# Mutations of a nanobody against a *Thiodiazotropha* diguanylate cyclase

An arginine stood out at the site studied here, a positive charge in a loop just beyond a helix bearing two phenylalanines. The target was a diguanylate cyclase from *Thiodiazotropha*, or possibly one domain of it, and the binder was a 113-residue nanobody. All structures and outcomes below were computed, and none was measured.

Target sequence: MEQAIHQANRTNTAFTLIIMDVDHFKKINDELGHEIGDQVLMQLGIFLKGFLRSSDKIFRIGGEEFLILLYNTDEASSIDIAEEIRKGIEDLSLIPDRTVTVSIGVAGLSSVRDWKQWMNVCDKSLYEAKNLGRNRVVACEG

Starting nanobody: DVQLVESGGGLVQPGGSLRLSCAASESISDINLLAWYRQGPGEQRELVAVIYLDGQALYADSVKGRFTISRDNAKNMVYLLMSNLRPEDTAVYYCNRFRQDPWGQGTQVTVSS

Structure prediction before any mutation:
């Protein structure tokens, strides 16, 4: 994370952070069982890797959250990518007879030099996506 | 970016079958995930099926059990076998990889009696 910030400052390379959370994941576990919940997370992780280039990174954080770092990708392009992810997850049958959706926060790297501040800004965007009704992408306004 | 050209569409009766083809301009052997999309009249383009490099596939609920996506890396081809077609399957079908802006012309599928 901090290496990406230093590289962006040296090379003027765009980086964007994406944080996503599976909507109503506790309900999926409660109604369908933890084994099905684990299948959702596994299938989601595999699907997300389809968007990765060799320079991009994906991390699973917490129980149902994923973090994606997009190399050389500005915030505007990353919003389009995040929407493609969100729509794909909604459209595809990850588990039988249940639509799975995600809420997504997006934050492009600005002049911020601290990855914790960057994470914090992106997490606020994710929180806003949930507050607006979930199943959506919200980008940071700074 | 790889050029992807769709073909195989046409007019078919409900219950019929079609096989769509997608020819790639470059090797697809290192493209992890390829997809078919469709766009009906006045609708947004939607994801129909995806296929991974290892042959695993995922489908939209509306087509699961009726459509089969496949890939032939040696021939640089992606296919969509559509069976038991319904009028709501009428759309322009597109083949693409994720994060690629240039879309092909698509191939029209019309399901009508």
């Amino acid at each position: 994370m901090e290496q990406a910030i230093h590289q962006a400052n040296r090379t003027n390379t765009a980086f964007t952070l994406i944080i996503m959370d599976v909507d109503h994941f506790k309900k999926i576990n409660d109604e369908l069982g933890h084994e099905i919940g684990d299948q959702v997370l596994m299938q989601l992780g595999i699907f997300l890797k389809g968007f990765l280039r060799s320079s991009d990174k994906i991390f699973r954080i917490g129980g149902e959250e994923f973090l994606i770092l997009l190399y050389n990708t500005d915030e505007a392009s990353s919003i389009d990518i995040a929407e493609e992810i969100r729509k794909g997850i909604e459209d595809l049958s990850l588990i039988p007879d249940r639509t799975v959706t995600v809420s997504i926060g997006v934050a492009g790297l600005s002049s911020v030099r601290d990855w914790k501040q960057w994470m914090n800004v992106c997490d606020k965007s994710l929180y806003e996506a949930k507050n607006l009704g979930r199943n959506r992408v919200v980008a940071c306004e700074g | 970016d790889v050029q992807l050209v769709e073909s195989g569409g046409g007019l078919v009766q409900p219950g019929g079958s079609l096989r769509l083809s997608c020819a790639a301009s470059e090797s697809i052997s290192d493209i992890n995930l390829l997809a078919w999309y469709r766009q009906g009249p006045g609708e947004q383009r939607e994801l129909v099926a995806v296929i991974y490099l290892d042959g695993q596939a995922l489908y939209a609920d509306s087509v699961k059990g009726r459509f089969t996506i496949s890939r032939d890396n040696a021939k640089n081809m992606v296919y969509l076998l559509m069976s038991n077609l319904r009028p709501e399957d009428t759309a322009v079908y597109y083949c693409n990889r994720f994060r690629q802006d240039p879309w092909g012309q698509g191939t029209q599928v019309t399901v009508s009696s």

Residues were numbered sequentially along each chain, without an antibody scheme. Initially, the binder's R99 in CDR3 formed a salt bridge with target D56, close to that arginine, R53. Binder L33, Y52 and F98 met the helix spanning target I46 to F51, while binder L47, V50 and L58 gathered around target L92. Each mutant was built on, and compared with, the best design so far, called the working design.

## 1. Position 33

Mutating L to R at position 33 gave a severely impaired binder in the prediction. The leucine, in CDR1, had rested against target G50, whereas the mutant could not be placed reliably. Glycine leaves the helix backbone exposed, and a long, charged side chain probably fitted poorly against it.

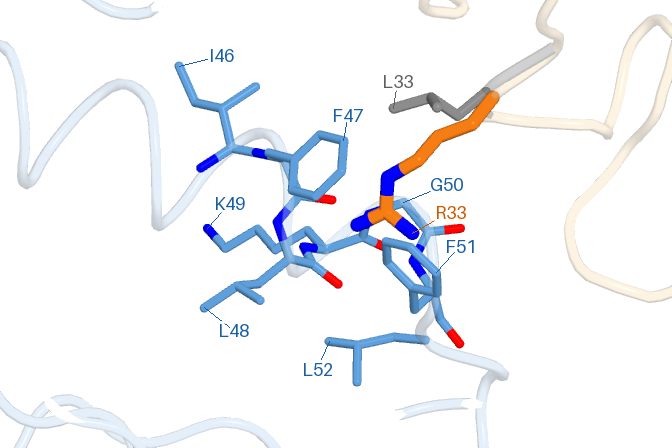
L to R at position 33, overlaid on the earlier pose near target F47, G50 and F51, with the old side chain gray, the new one orange and target residues blue. In every panel, a dashed line is a polar contact in that particular model; a bond that most other predictions lack is treated as absent in the text.

## 2. Position 52

The predicted effect of Y to F at position 52 was much weaker binding. This CDR2 tyrosine had touched target I46 and hydrogen-bonded to the backbone of target F47. Phenylalanine lacks the hydroxyl, which may explain why no dependable complex emerged.

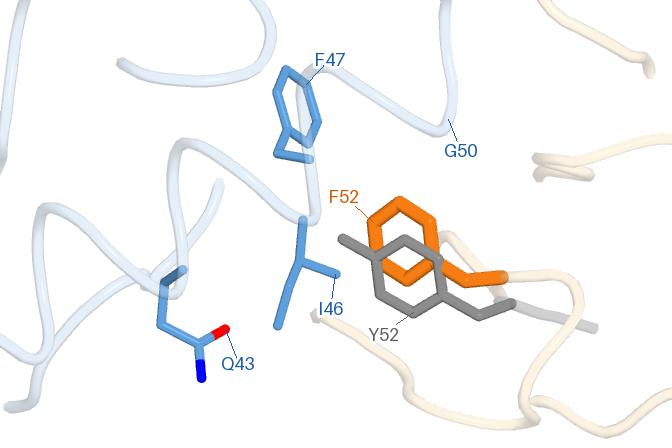
Y to F at position 52, near target I46, F47 and G50.

## 3. Position 33

With L to Y at position 33, the nanobody was predicted to bind less tightly than the working design. Its placement was uncertain, but a rigid ring may have been too bulky for the space leucine had occupied over target G50.

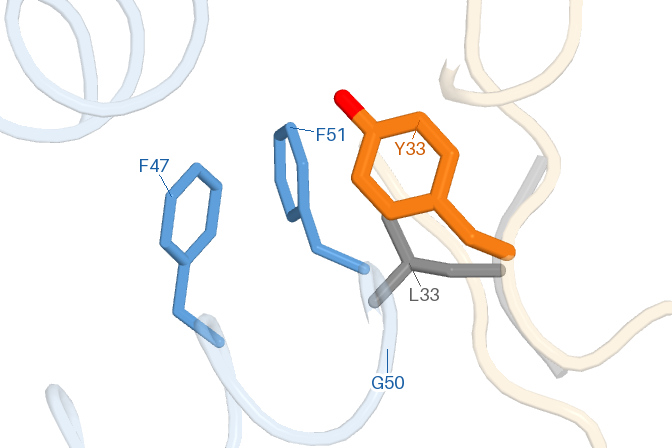
L to Y at position 33, near target F47, G50 and F51.

## 4. Positions 32 and 99

When N to E at position 32 and R to E at position 99 were modelled, the complex was strongly destabilized and its geometry unresolved. Binder N32 had only grazed target K49 and G50, while binder R99 had lain against target F51, R53 and I81 and paired with D56. Reversing the charge beside that aspartate was the likelier cause, though the mutations were not separated.

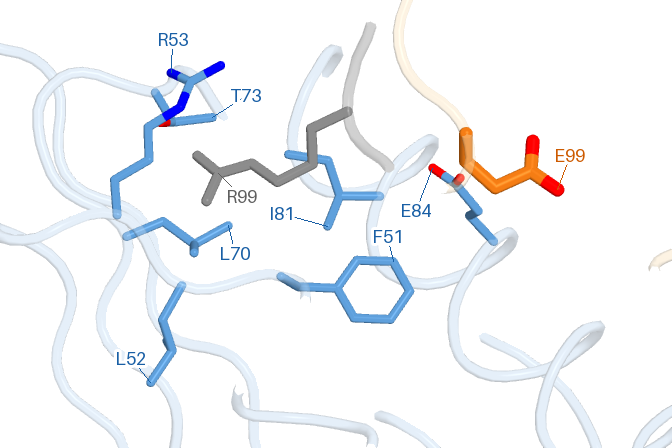
R to E at position 99, overlaid on the earlier pose near target F51, R53 and I81.

## 5. Positions 33 and 100

Combining L to M at position 33 with Q to G at position 100 gave a predicted improvement. Where leucine had reached only target G50, methionine also met F47 and F51, plausibly because its unbranched chain could bend along the rings. Position 100 made no lasting contact either way, but binder R99 exchanged its hydrogen bond to the target F51 backbone for one to T73. Neither mutation could be credited alone, and both entered the working design.

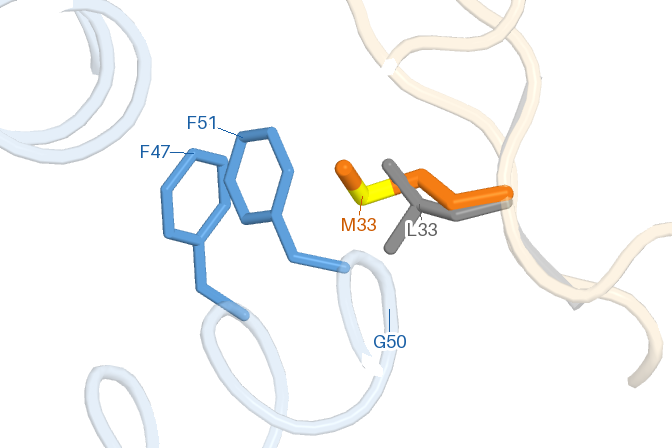
L to M at position 33, near target F47, G50 and F51.

## 6. Positions 33 and 50

Binding was expected to weaken greatly with M to R at position 33 and V to E at position 50. No credible arrangement was found. Both mutations put charge on nonpolar surface, since the methionine had covered target F47, G50 and F51, and the CDR2 valine had touched target L92.

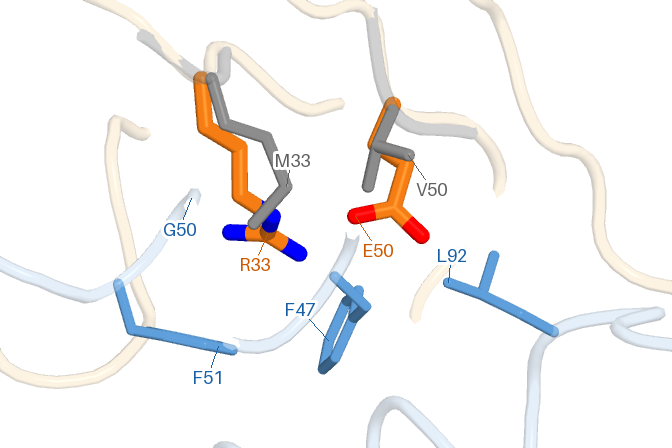
M to R at position 33 and V to E at position 50, overlaid on the earlier pose near target F47, F51 and L92.

## 7. Positions 32 and 99

The mutant with N to D at position 32 and R to E at position 99 was predicted to bind far less tightly. Binder N32 had been peripheral, whereas glutamate at 99 could not reproduce the salt bridge to target D56. As in mutant 4, the binding mode was unresolved, and repulsion was a plausible cause.

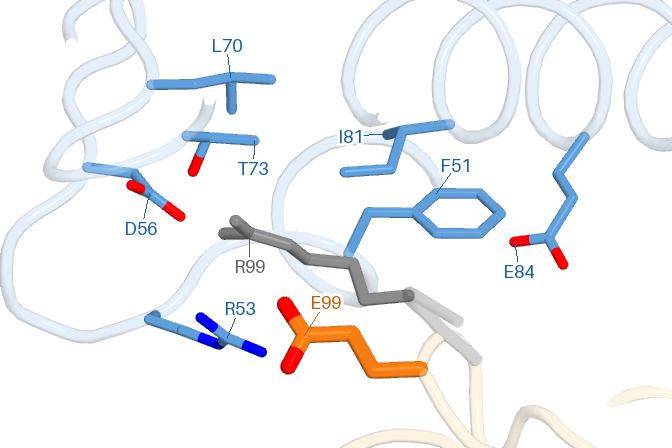
R to E at position 99, overlaid on the earlier pose near target R53, D56 and T73.

## 8. Positions 52 and 99

Modelling Y to F at position 52 with R to N at position 99 greatly destabilized the complex, leaving no reliable structure. Asparagine lacked the charge, and probably the reach, that had linked arginine to target D56 and T73. The change beside target I46 and F47 had been unfavorable alone, so either mutation could have contributed.

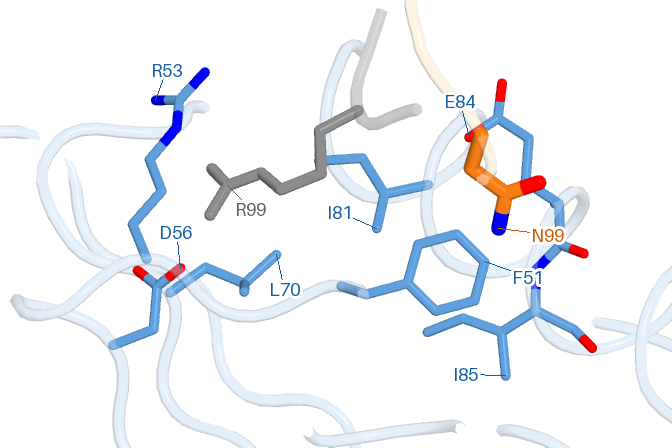
R to N at position 99, overlaid on the earlier pose near target F51, D56 and I81.

## 9. Positions 52 and 100

Pairing Y to F at position 52 with G to P at position 100 yielded an impaired binder in the model. Phenylalanine kept tyrosine's packing against target I46 and F47, and position 100 still made no persistent contact. The contacts therefore did not explain the decline, although proline may have constrained CDR3.

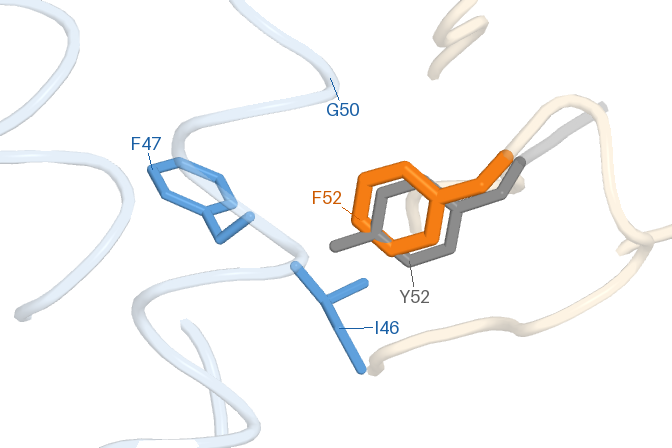
Y to F at position 52, near target I46, F47 and G50.

## 10. Positions 52 and 98

With Y to I at position 52 and F to I at position 98, predicted binding was neither stronger nor weaker. Binder I52 left target F47 and merely brushed I46, while binder I98 kept target F51 but lost E84. Among other shifts, binder N32 hydrogen-bonded to the target K49 backbone and binder L58 reached target F47, perhaps compensating. Neither ring appeared indispensable, but the mutant was not adopted.

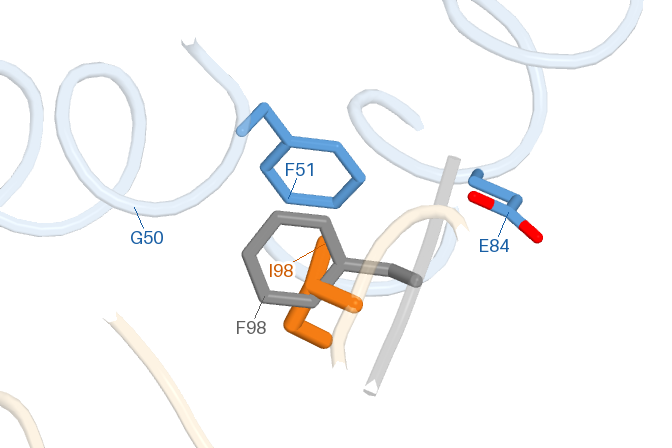
F to I at position 98, near target G50, F51 and E84.

## 11. Position 29

After S to A at position 29, the nanobody was expected to bind about as tightly as before. Neither residue at this CDR1 position engaged the target consistently, and serine was retained.

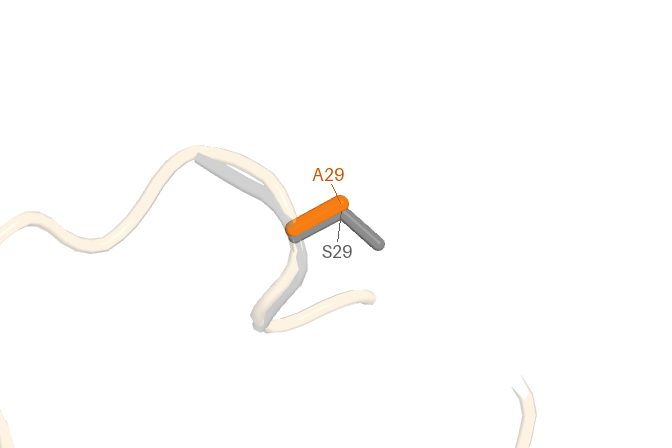
S to A at position 29, with no target residue close enough to draw.

## 12. Positions 58 and 99

When L to N at position 58 and R to Y at position 99 were modelled, the complex was greatly destabilized. Binder N58 stayed against target L92 and added a hydrogen bond to Q43. Binder Y99 preserved the packing against target F51, R53 and I81, but lost the links to D56 and T73. This suggested that packing alone was insufficient at 99, although position 58 may have shared responsibility.

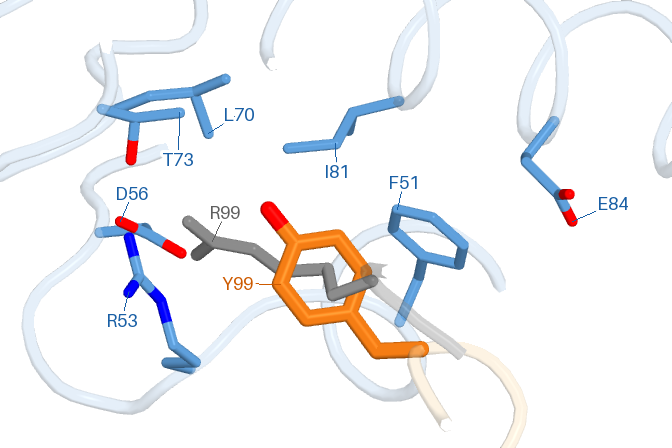
R to Y at position 99, near target F51, R53, D56 and T73.

## 13. Positions 98 and 99

The prediction for F to Y at position 98 with R to L at position 99 was a severely impaired binder. No trustworthy complex was obtained. Leucine could not pair with target D56, and the effect of adding a hydroxyl near target F51 and E84 remained unknown.

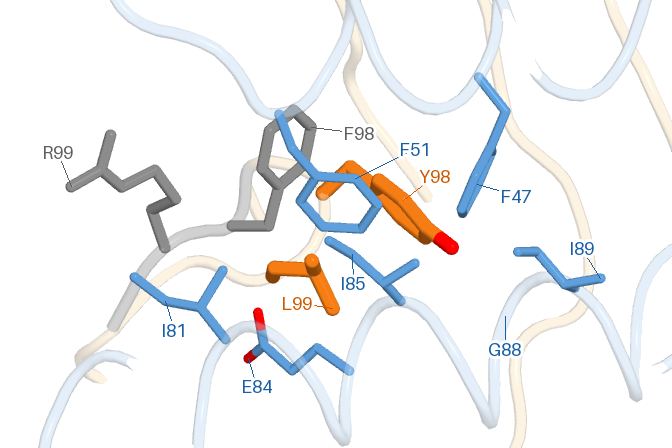
F to Y at position 98 and R to L at position 99, overlaid on the earlier pose near target F51, I81 and E84.

## 14. Position 33

The predicted effect of M to Q at position 33 was stronger binding. Methionine's packing against target F47, G50 and F51 gave way to a hydrogen bond with the backbone of target I46. Binder R99 switched back from target T73 to the F51 backbone, and binder V50 slipped off target L92. Glutamine, similarly flexible and uncharged, apparently suited the exposed backbone by adding an amide. This became the working design.

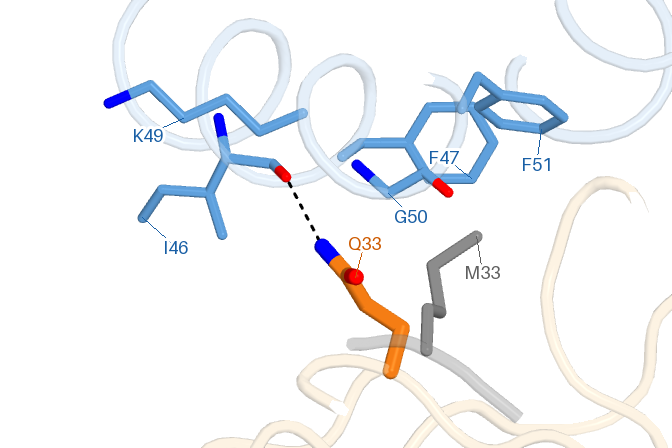
M to Q at position 33, near target I46, F47, G50 and F51.

## 15. Position 99

With R to V at position 99, the nanobody was predicted to bind far less tightly, and it could not be positioned with confidence. Short, neutral valine could hardly span target F51, R53 and I81 or pair with D56. As a single mutation, this showed the arginine's importance directly.

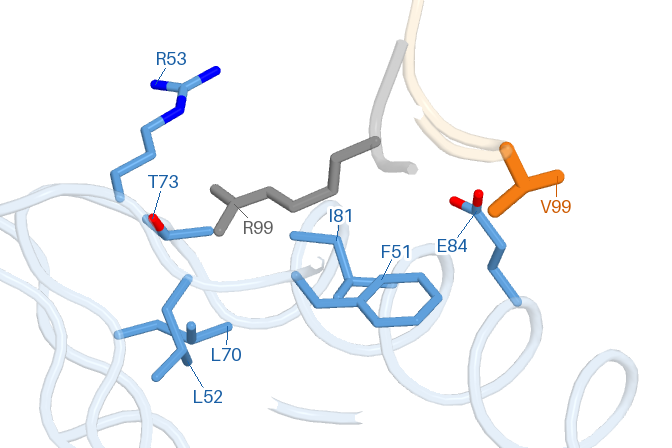
R to V at position 99, overlaid on the earlier pose near target F51, R53 and I81.

## 16. Positions 33 and 58

Modelling Q to D at position 33 with L to V at position 58 strongly destabilized the complex and left its structure uncertain. Aspartate could not donate a hydrogen bond to the target I46 backbone as glutamine presumably had, and valine offered less reach toward target L92. Their separate effects were unknown.

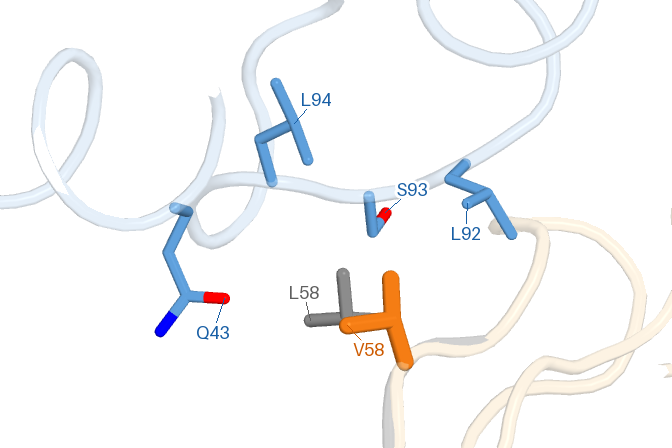
L to V at position 58, overlaid on the earlier pose near target Q43, L92 and S93.

## 17. Positions 98 and 101

Together, F to G at position 98 and D to S at position 101 gave an improved binder in the prediction. The phenylalanine had covered target F47, G50 and F51, whereas glycine only skimmed F51 and E84. Serine came lightly against target R53, where aspartate had made no lasting contact. Binder Q33 gained packing and a hydrogen bond to the backbone at target F47, and binder D1 formed a salt bridge with target R53, while binder R99 lost contacts with target F51 and E84. Removing the ring may have let the interface resettle, but neither mutation was tested alone. Both were carried forward.

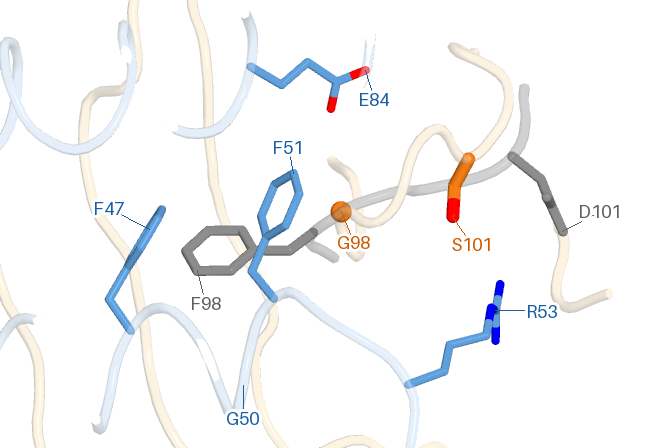
F to G at position 98 and D to S at position 101, near target F47, F51, R53 and E84.

## 18. Positions 50 and 101

Binding was expected to become much weaker with V to T at position 50 and S to A at position 101. Threonine scarcely reached target L92, which valine had packed against, and alanine lost serine's faint contact with target R53. Binder Q33 also lost its hold on target F47. A hydroxyl beside L92 may have unsettled the interface, though position 101 could not be excluded.

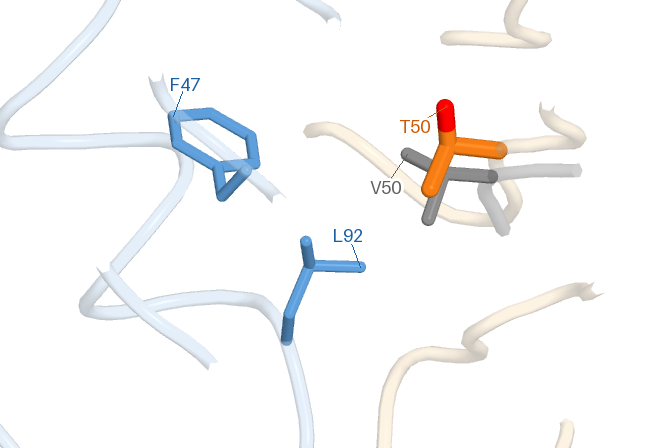
V to T at position 50, near target F47 and L92.

## The final design and what the target favored

Mutant 17 was the best overall, with a confidently modelled interface and far better predicted binding than the start. It carried L to Q at position 33, F to G at position 98, Q to G at position 100 and D to S at position 101.

Final nanobody: DVQLVESGGGLVQPGGSLRLSCAASESISDINQLAWYRQGPGEQRELVAVIYLDGQALYADSVKGRFTISRDNAKNMVYLLMSNLRPEDTAVYYCNRGRGSPWGQGTQVTVSS

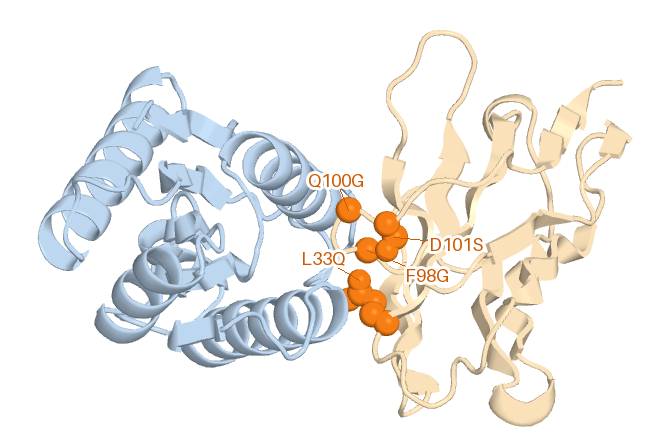
The final complex, with the target pale blue, the binder pale orange and side chains differing from the start as orange spheres.

Above all, the predictions favored arginine at binder position 99. In the final model it paired with target D56 and hydrogen-bonded to T73 and the backbones of F51 and Y71. Every mutant lacking it fared far worse, even though it sat beside the like charge of target R53.

At binder position 33, the predictions favored a flexible, uncharged side chain over target F47, G50 and F51, best of all glutamine, which could also bond to the backbone. Tyrosine was preferred to phenylalanine at 52, while position 98 needed no ring. Around target L92, the favored design kept nonpolar L47, V50 and L58, with binder Y59, D61 and K64 hydrogen-bonding to target S93. The predictions argued against replacing binder R99, against charge or a bulky ring at 33 and, more tentatively because those mutations came in pairs, against polar or shorter side chains facing target L92.